# Antibody Fv swaps against an Acidobacteriota cupin domain

The starting design was an antibody Fv, with heavy (HC) and light (LC) variable domains, set against a cupin type-2 domain-containing protein from unclassified Acidobacteriota.

Target sequence: MMLLMRIDRWDVRRDGPLSEAALQRKLQALGYQVTARTYSSGSASPTCTDSKERIEAVVHGLVKVSIDGEAAILTAGDVVYVPRGAVRRVEVVGTNSAHCLEAVYQTDEDEVA

Starting design: VH: QVQLVQSGAEVKKPGSSVKVSCKASGGWFWLQTISWVRQAPGQGLEWMGWIRAVFSNKNYAQKFQGRVIITADESSNTAYMELNSLKSEDTAVYYCAKIHFYPPKDPNGPSIFTFDIWGQGTMVTVSS VL: DIVLTQTPLSLPVSLGDQASISCRSSQSLVRSDGDNALHWYLQKPGQSPKLLIYKASNRASGVPDRFSGSGSGTDFTLKISRVEAEDLGVYFCSQTLSLKRITFGAGTKLELK

In silico complex, binder last:
Amino acid sequence: MMLLMRIDRWDVRRDGPLSEAALQRKLQALGYQVTARTYSSGSASPTCTDSKERIEAVVHGLVKVSIDGEAAILTAGDVVYVPRGAVRRVEVVGTNSAHCLEAVYQTDEDEVA
Amino acid sequence: QVQLVQSGAEVKKPGSSVKVSCKASGGWFWLQTISWVRQAPGQGLEWMGWIRAVFSNKNYAQKFQGRVIITADESSNTAYMELNSLKSEDTAVYYCAKIHFYPPKDPNGPSIFTFDIWGQGTMVTVSS
Amino acid sequence: DIVLTQTPLSLPVSLGDQASISCRSSQSLVRSDGDNALHWYLQKPGQSPKLLIYKASNRASGVPDRFSGSGSGTDFTLKISRVEAEDLGVYFCSQTLSLKRITFGAGTKLELK
Repeated sequence: MMLLMRIDRWDVRRDGPLSEAALQRKLQALGYQVTARTYSSGSASPTCTDSKERIEAVVHGLVKVSIDGEAAILTAGDVVYVPRGAVRRVEVVGTNSAHCLEAVYQTDEDEVA
Repeated sequence: QVQLVQSGAEVKKPGSSVKVSCKASGGWFWLQTISWVRQAPGQGLEWMGWIRAVFSNKNYAQKFQGRVIITADESSNTAYMELNSLKSEDTAVYYCAKIHFYPPKDPNGPSIFTFDIWGQGTMVTVSS
Repeated sequence: DIVLTQTPLSLPVSLGDQASISCRSSQSLVRSDGDNALHWYLQKPGQSPKLLIYKASNRASGVPDRFSGSGSGTDFTLKISRVEAEDLGVYFCSQTLSLKRITFGAGTKLELK
């Protein structure tokens, strides 16, 4: 497998108590512009690509994130990195809504090595 | 809280190379931006470059372009700074530091950032 | 490059004195949103630099309130209301107007008379 999904998990010992505000602050300190999004039960994002790198972060609920044909199930405190140009889809799993943070890297300096 | 621990002091001959390591703790390493700053004895601070481990995004200060190579190893949570063609003028303490970004009120504006966490420094001595 | 000029380069004090350090920038450091990309660091003897003040006037976490920063545009000041022994060292201003061109002032050494 040439592409690995890059997933990190919130760790209370390391990161302190999980909250939407704490997760937002951490992503902002990493250089991301953060917006909240709630997905209704049974809903999914369109399959899409983006010229900007992103992070999908879960505040609560259960989502399946697909990136370039690979998928993972994420829950509260999980974040996944979405590379530039990757084909991405987010689906709510189960009967409850999901609340996520979508982060877009906001620096206007060149990000490519 | 991120902590940065650097490799030990080195003594080098002119014309050689040095590679200083900077191991990060505190998780989410590949999303961190690590900067390198040096300080010659009794002198001020001089920025060398930075790397963001994701896709090895990097930028070098003009003065060091062509002599410095900054890399990251995601599996070990370690950033590296390699300086080639060493001269006596390169004798300095070399620091790694983490960039902390502050969100702009205008989302289209450039970000402001600081070096909020610093490594302990690595003394590199270049002598004949 | 943006040049930061610090004055004085050496500031002898007695413990309990008030101290004031100036940083002047060759270009304005104010952003369109009113924030200034000017920061202060303290390097105590034998230690790495530590962030004291960010965006001209905000104290970093754990920094005592005897430290204050002020100024905007090209002229900035760091003040210490009552110097204590642990405040001795070298103070640097730094600007981060661009990710590609980060510069520091030459430093001000705060030392005992």

All structures and binding effects here are model predictions, not experimental findings. Numbering is sequential along each chain, and residues without an HC or LC label belong to the target.

In CDR-H1, HC Trp28 lay against Asp8, Trp10, Lys26, Leu30 and Val79. In CDR-H2, HC Val54 and HC Phe55 covered Tyr81, while HC Arg52 formed a salt bridge with Glu53. CDR-H3 met the end of a target helix, where HC Phe101 made a backbone hydrogen bond with Ala29. LC Leu99 reached the acidic tail at Glu109. Each mutant was built on and compared with the incumbent, the best design up to that point.

## 1. HC Q32F + HC P103T + LC K100R

Against the target, this mutant was predicted to perform worse than the incumbent, which stayed. HC Phe32 settled against Leu30 and LC Arg100 against Asp110, but HC Thr103 gave up most of the proline's contact with Gln28. Losing that contact or the proline's rigidity may have outweighed the additions.

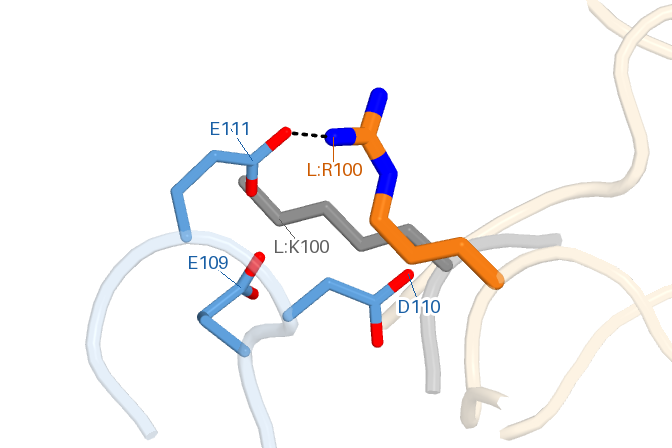
LC K100R, with the old side chain gray, the new one orange, and target Glu109, Asp110 and Glu111 blue. These views use one predicted model apiece and draw its polar contacts as dashes; the discussion ignores those that don't recur across predictions.

## 2. HC W30S + HC L31I + LC L99M

This mutant was annotated as affinity-enhancing in the prediction and became the incumbent. HC Ser30 dropped the tryptophan's contact with Arg6, and LC Met99 left Glu109, only grazing Asp108. HC Ile31 kept Leu30 and exchanged Ile55 for Tyr32 and Tyr81. The branched side chain may have suited that aromatic patch, although no swap was isolated.

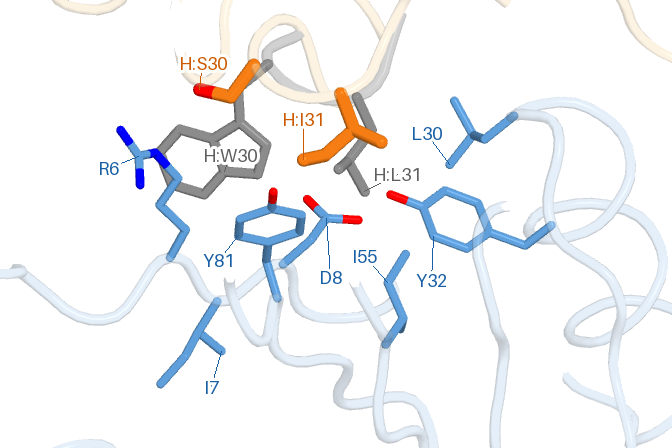
HC L31I + HC W30S, with target Arg6, Leu30, Tyr32, Ile55 and Tyr81.

## 3. HC F101L

When binding was modelled for this mutant, the result was a large loss, and the swap was dropped. HC Phe101 had covered Ala29, Leu30 and Gly31. Leucine kept only Gly31, turned toward Tyr105 and Thr107, and lost the backbone bond to Ala29. The flat ring probably held CDR-H3 against the helix end in a way leucine could not.

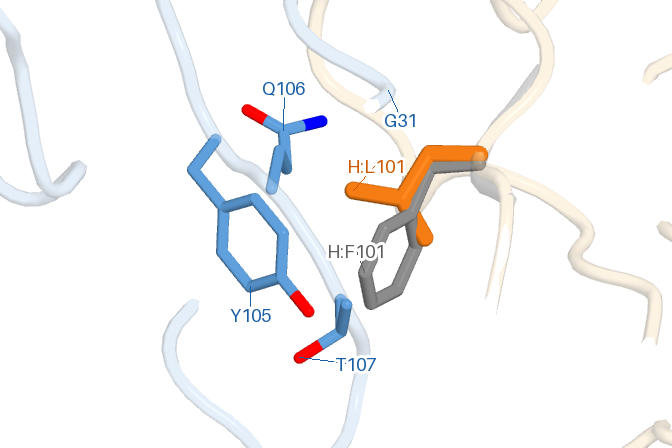
HC F101L, the old binder laid onto the new pose, with target Gly31, Tyr105, Gln106 and Thr107.

## 4. HC N59D + HC I99V

This mutant was predicted to perform on par with the incumbent, which was retained. HC Asn59 had brushed Asp108 and Glu109, whereas aspartate made no lasting contact. HC Val99, like the isoleucine, only skimmed Ala29. Both positions seemed too peripheral for these small changes to matter.

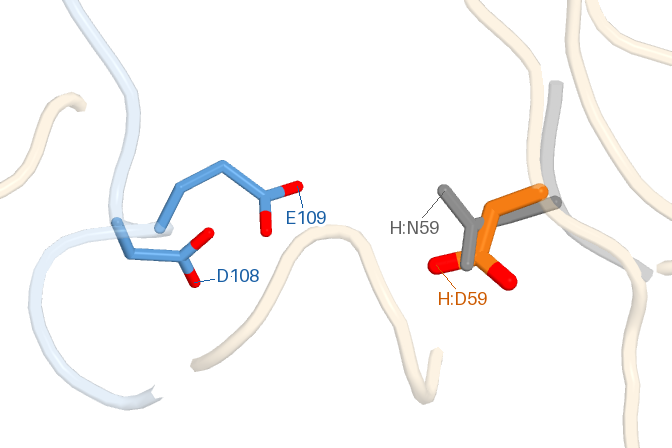
HC N59D, with target Asp108 and Glu109.

## 5. HC G27Q + HC I99W

The model marked this pair as affinity-preserving, and it was not adopted. HC Gly27 had grazed Arg14, while glutamine hydrogen-bonded to the Arg9 backbone. Such a bond may do little more than replace one to water. HC Trp99, despite its bulk, still only brushed Ala29.

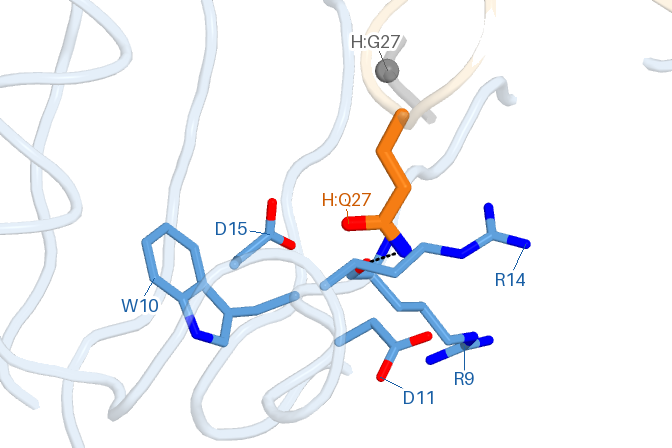
HC G27Q, with target Arg9, Trp10, Asp11, Arg14 and Asp15.

## 6. HC V54E

Computed binding for this mutant showed a large loss, so the incumbent stood. HC Val54 had rested on Arg6 and Tyr81. Glutamate kept Tyr81 and formed a salt bridge with Arg6, while HC Ile31 lost Tyr32. Stripping water from a carboxylate beside the aromatic ring probably cost more than the bridge returned.

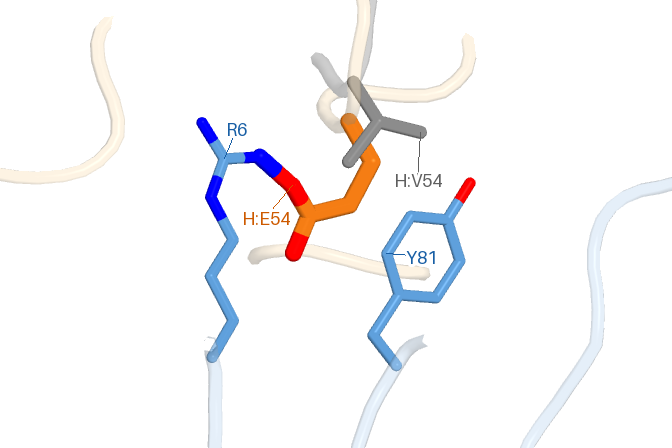
HC V54E, with target Arg6 and Tyr81.

## 7. HC R52G + HC P103V + HC N108F

Against the target, this mutant was expected to perform far worse than the incumbent and was discarded. Glycine erased HC Arg52's salt bridge with Glu53, hydrogen bond to Tyr32 and packing on Tyr105. HC Val103 loosened from Gln28, HC Phe108 engaged Gln33 and Thr35, and the pose shifted. The missing arginine was a plausible cause, though the other swaps may have contributed.

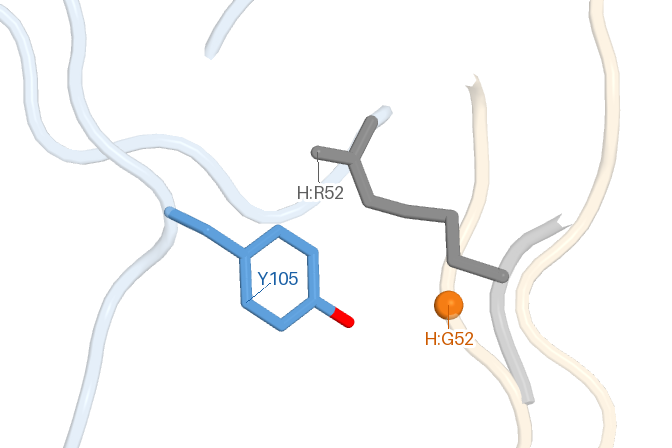
HC R52G, the old binder laid onto the new pose, with target Tyr105.

## 8. LC R31L

This swap was annotated as affinity-lowering by the model and was left behind. Neither arginine nor leucine at this CDR-L1 position held a stable contact with the target, so the contacts did not explain the result. Weaker long-range attraction to the acidic tail was one possibility.

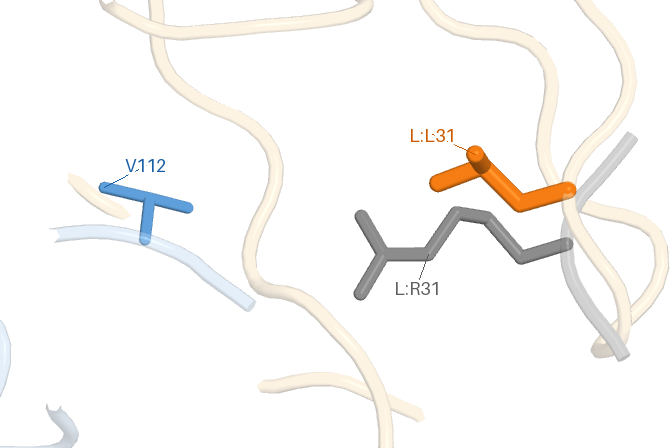
LC R31L, with target Val112.

## 9. HC N57K + HC N108G

Predicted binding for this mutant showed a gain, and it took over as incumbent. HC Asn57 had brushed Glu109, whereas lysine sat near the like-charged Arg84. HC Gly108 grazed Gln106 in place of Gln33. The benefit may have been indirect: HC Trp28 added Val80, HC Phe101 added Thr107, and LC Met99 made a backbone hydrogen bond to Asp108.

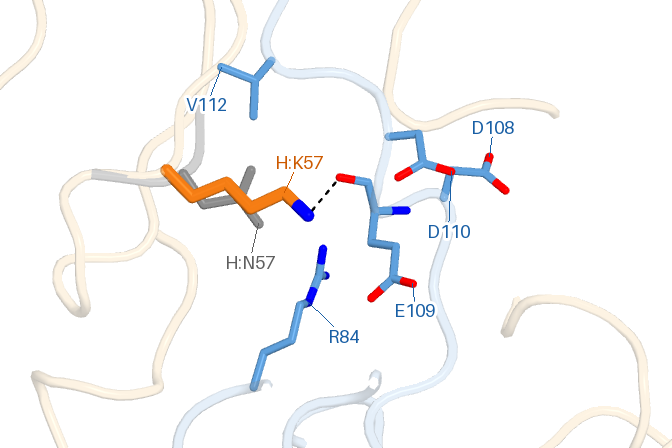
HC N57K, with target Arg84, Asp108, Glu109, Asp110 and Val112.

## 10. HC W28Q + HC N59L

This mutant was predicted to perform far worse than the incumbent and was rejected. HC Trp28 had by then spread across Arg6, Ile7, Asp8, Ile55, Val79, Val80 and Tyr81. Glutamine instead hydrogen-bonded to Asp8 and Lys26, and the pose moved. HC Leu59 stayed marginal, which suggested that uncovering the largely hydrophobic strand surface did the damage.

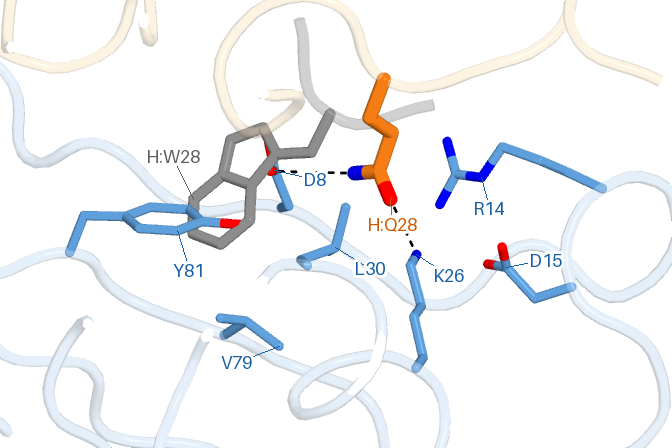
HC W28Q, with target Asp8, Arg14, Asp15, Lys26, Leu30, Val79 and Tyr81.

## 11. HC W28R + HC W50Y + HC P107V

The prediction classed this mutant as strongly affinity-lowering, and the incumbent remained. HC Arg28 left the tryptophan's site for the like-charged Arg14 and Lys26. HC Tyr50 added a hydrogen bond to Glu111, HC Val107 lost the proline's backbone bond to Gln106, and the pose changed. Removing the tryptophan was again the likeliest cause.

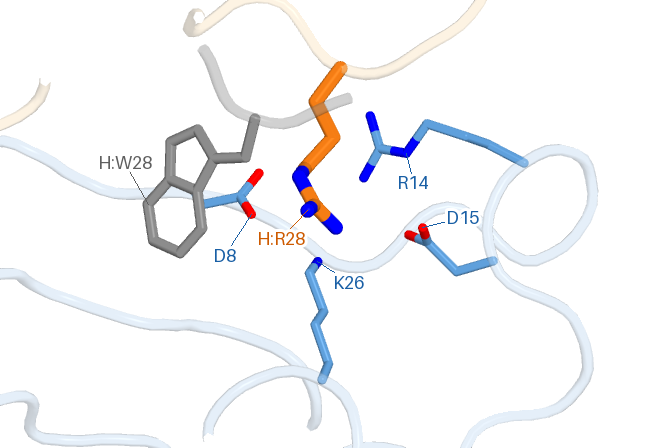
HC W28R, the old binder laid onto the new pose, with target Asp8, Arg14, Asp15 and Lys26.

## 12. HC S30F + HC P107G

When binding was computed, this mutant showed a loss and was set aside. HC Gly107 kept the backbone bond to Gln106. HC Phe30 pressed on Arg6 and Tyr81, where serine had only grazed Arg6. Meanwhile HC Trp28 lost Arg6, HC Ile31 lost Tyr32 and HC Phe55 lost Tyr81, so the new ring may have crowded its neighbours.

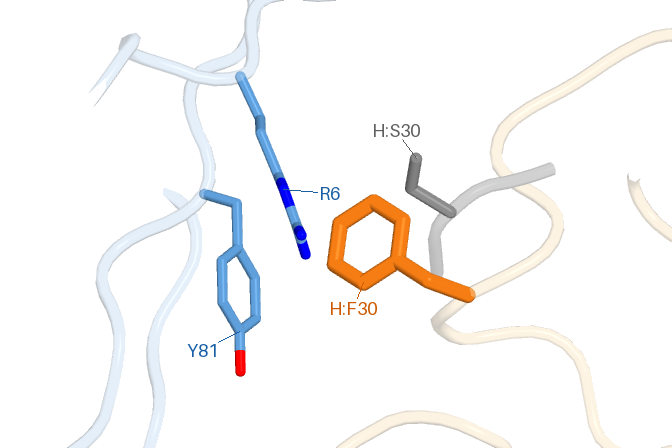
HC S30F, with target Arg6 and Tyr81.

## 13. HC G26W + HC R52N

Against the target, this mutant was modelled as performing worse than the incumbent, which stayed. HC Trp26, like the glycine, only skimmed Arg14. HC Asn52 preserved the Tyr32 and Tyr105 contacts but not the Glu53 salt bridge. The pose shifted, and HC Trp28 slid off Arg6, Ile55 and Val80. The arginine's charge may have helped position the Fv.

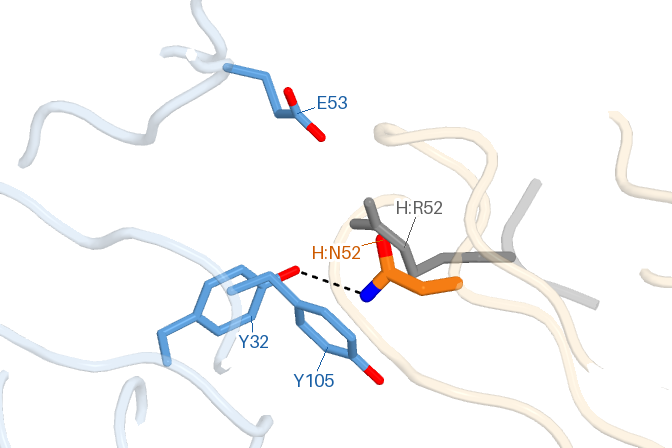
HC R52N, with target Tyr32, Glu53 and Tyr105.

## 14. HC G109Y

This swap was annotated as affinity-enhancing in the model and was carried forward. Tyrosine gave up the glycine's backbone bond to Gln106 and only brushed Gln33 and Gln106. However, HC Ser111 bonded to the Gln106 backbone and LC Met99 reached Glu109, while HC Arg52 lost its bond to Tyr32. The tyrosine probably acted by reshaping or stiffening CDR-H3.

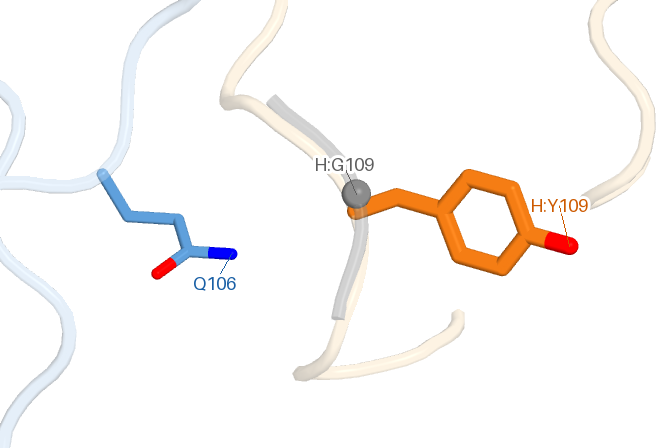
HC G109Y, with target Gln106.

## 15. HC P110F

Modelled binding for this mutant was at parity with the incumbent, so the proline was kept. HC Pro110 had lain against Thr107 and Asp108, and phenylalanine added Gln106 and Glu111. Extra coverage of this polar stretch apparently offered little to a hydrophobic ring.

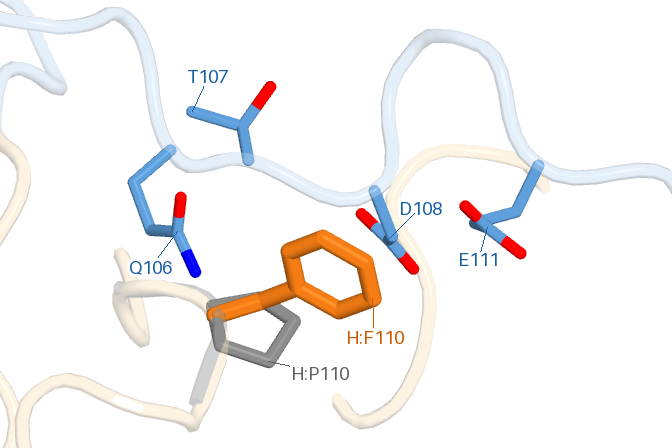
HC P110F, with target Gln106, Thr107, Asp108 and Glu111.

## 16. HC I31L + HC Q32F

This mutant was predicted to perform far worse than the incumbent and was dropped. HC Leu31 traded Tyr32 for Ile55, HC Phe32 leaned on Leu30, and HC Trp28 lost Arg6, Ile7 and Ile55. The leucine may have competed with the tryptophan for space, but HC Q32F had also appeared in the first mutant and could share the blame.

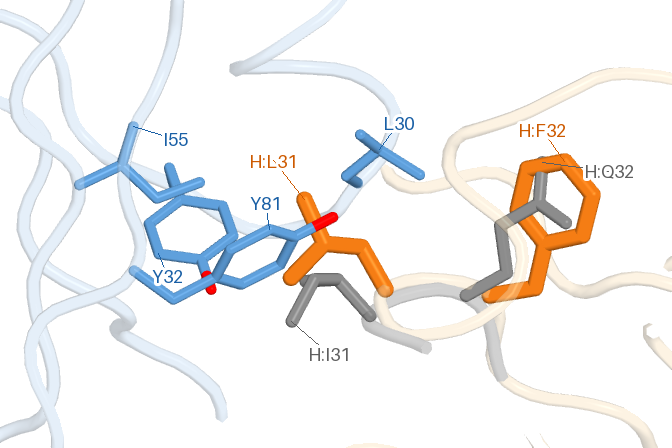
HC I31L + HC Q32F, with target Leu30, Tyr32, Ile55 and Tyr81.

## The resulting design

The best design was mutant 14, carrying HC W30S + HC L31I + HC N57K + HC N108G + HC G109Y + LC L99M. It was predicted to bind far better than the start, with a confidently modelled interface in which HC Lys57 formed a salt bridge with Asp110.

Final design: VH: QVQLVQSGAEVKKPGSSVKVSCKASGGWFSIQTISWVRQAPGQGLEWMGWIRAVFSKKNYAQKFQGRVIITADESSNTAYMELNSLKSEDTAVYYCAKIHFYPPKDPGYPSIFTFDIWGQGTMVTVSS VL: DIVLTQTPLSLPVSLGDQASISCRSSQSLVRSDGDNALHWYLQKPGQSPKLLIYKASNRASGVPDRFSGSGSGTDFTLKISRVEAEDLGVYFCSQTLSMKRITFGAGTKLELK

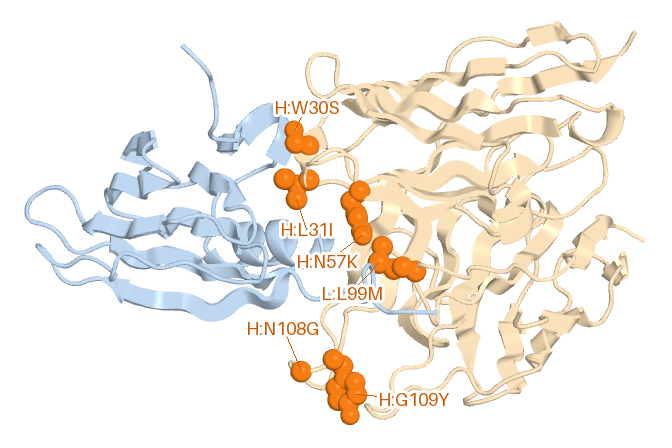
The whole final complex, target pale blue and binder pale orange, with side chains that differ from the start as orange spheres.

## What the target wanted from a binder

The predictions favored a hydrophobic centre: a large aromatic at HC 28 over Ile55, Val79 and Tyr81, phenylalanine at HC 101 on the helix end, and nonpolar valine at HC 54 against Tyr81. Isoleucine at HC 31 and a small residue at HC 30 appeared to complete that fit, although neither was tested alone.

Around this centre, the models favored arginine at HC 52 for Glu53, and retaining LC Arg31. Tyrosine at HC 109 helped, seemingly through backbone bonds between CDR-H3 and Gln106. Every mutant that replaced HC Pro103 was predicted to bind less well, though each carried other swaps.

The predictions argued against polar or charged replacements for HC Trp28, an acid at HC 54, and added rings at HC 30 or HC 32. Extra bulk at HC 99 or HC 110 brought no predicted gain.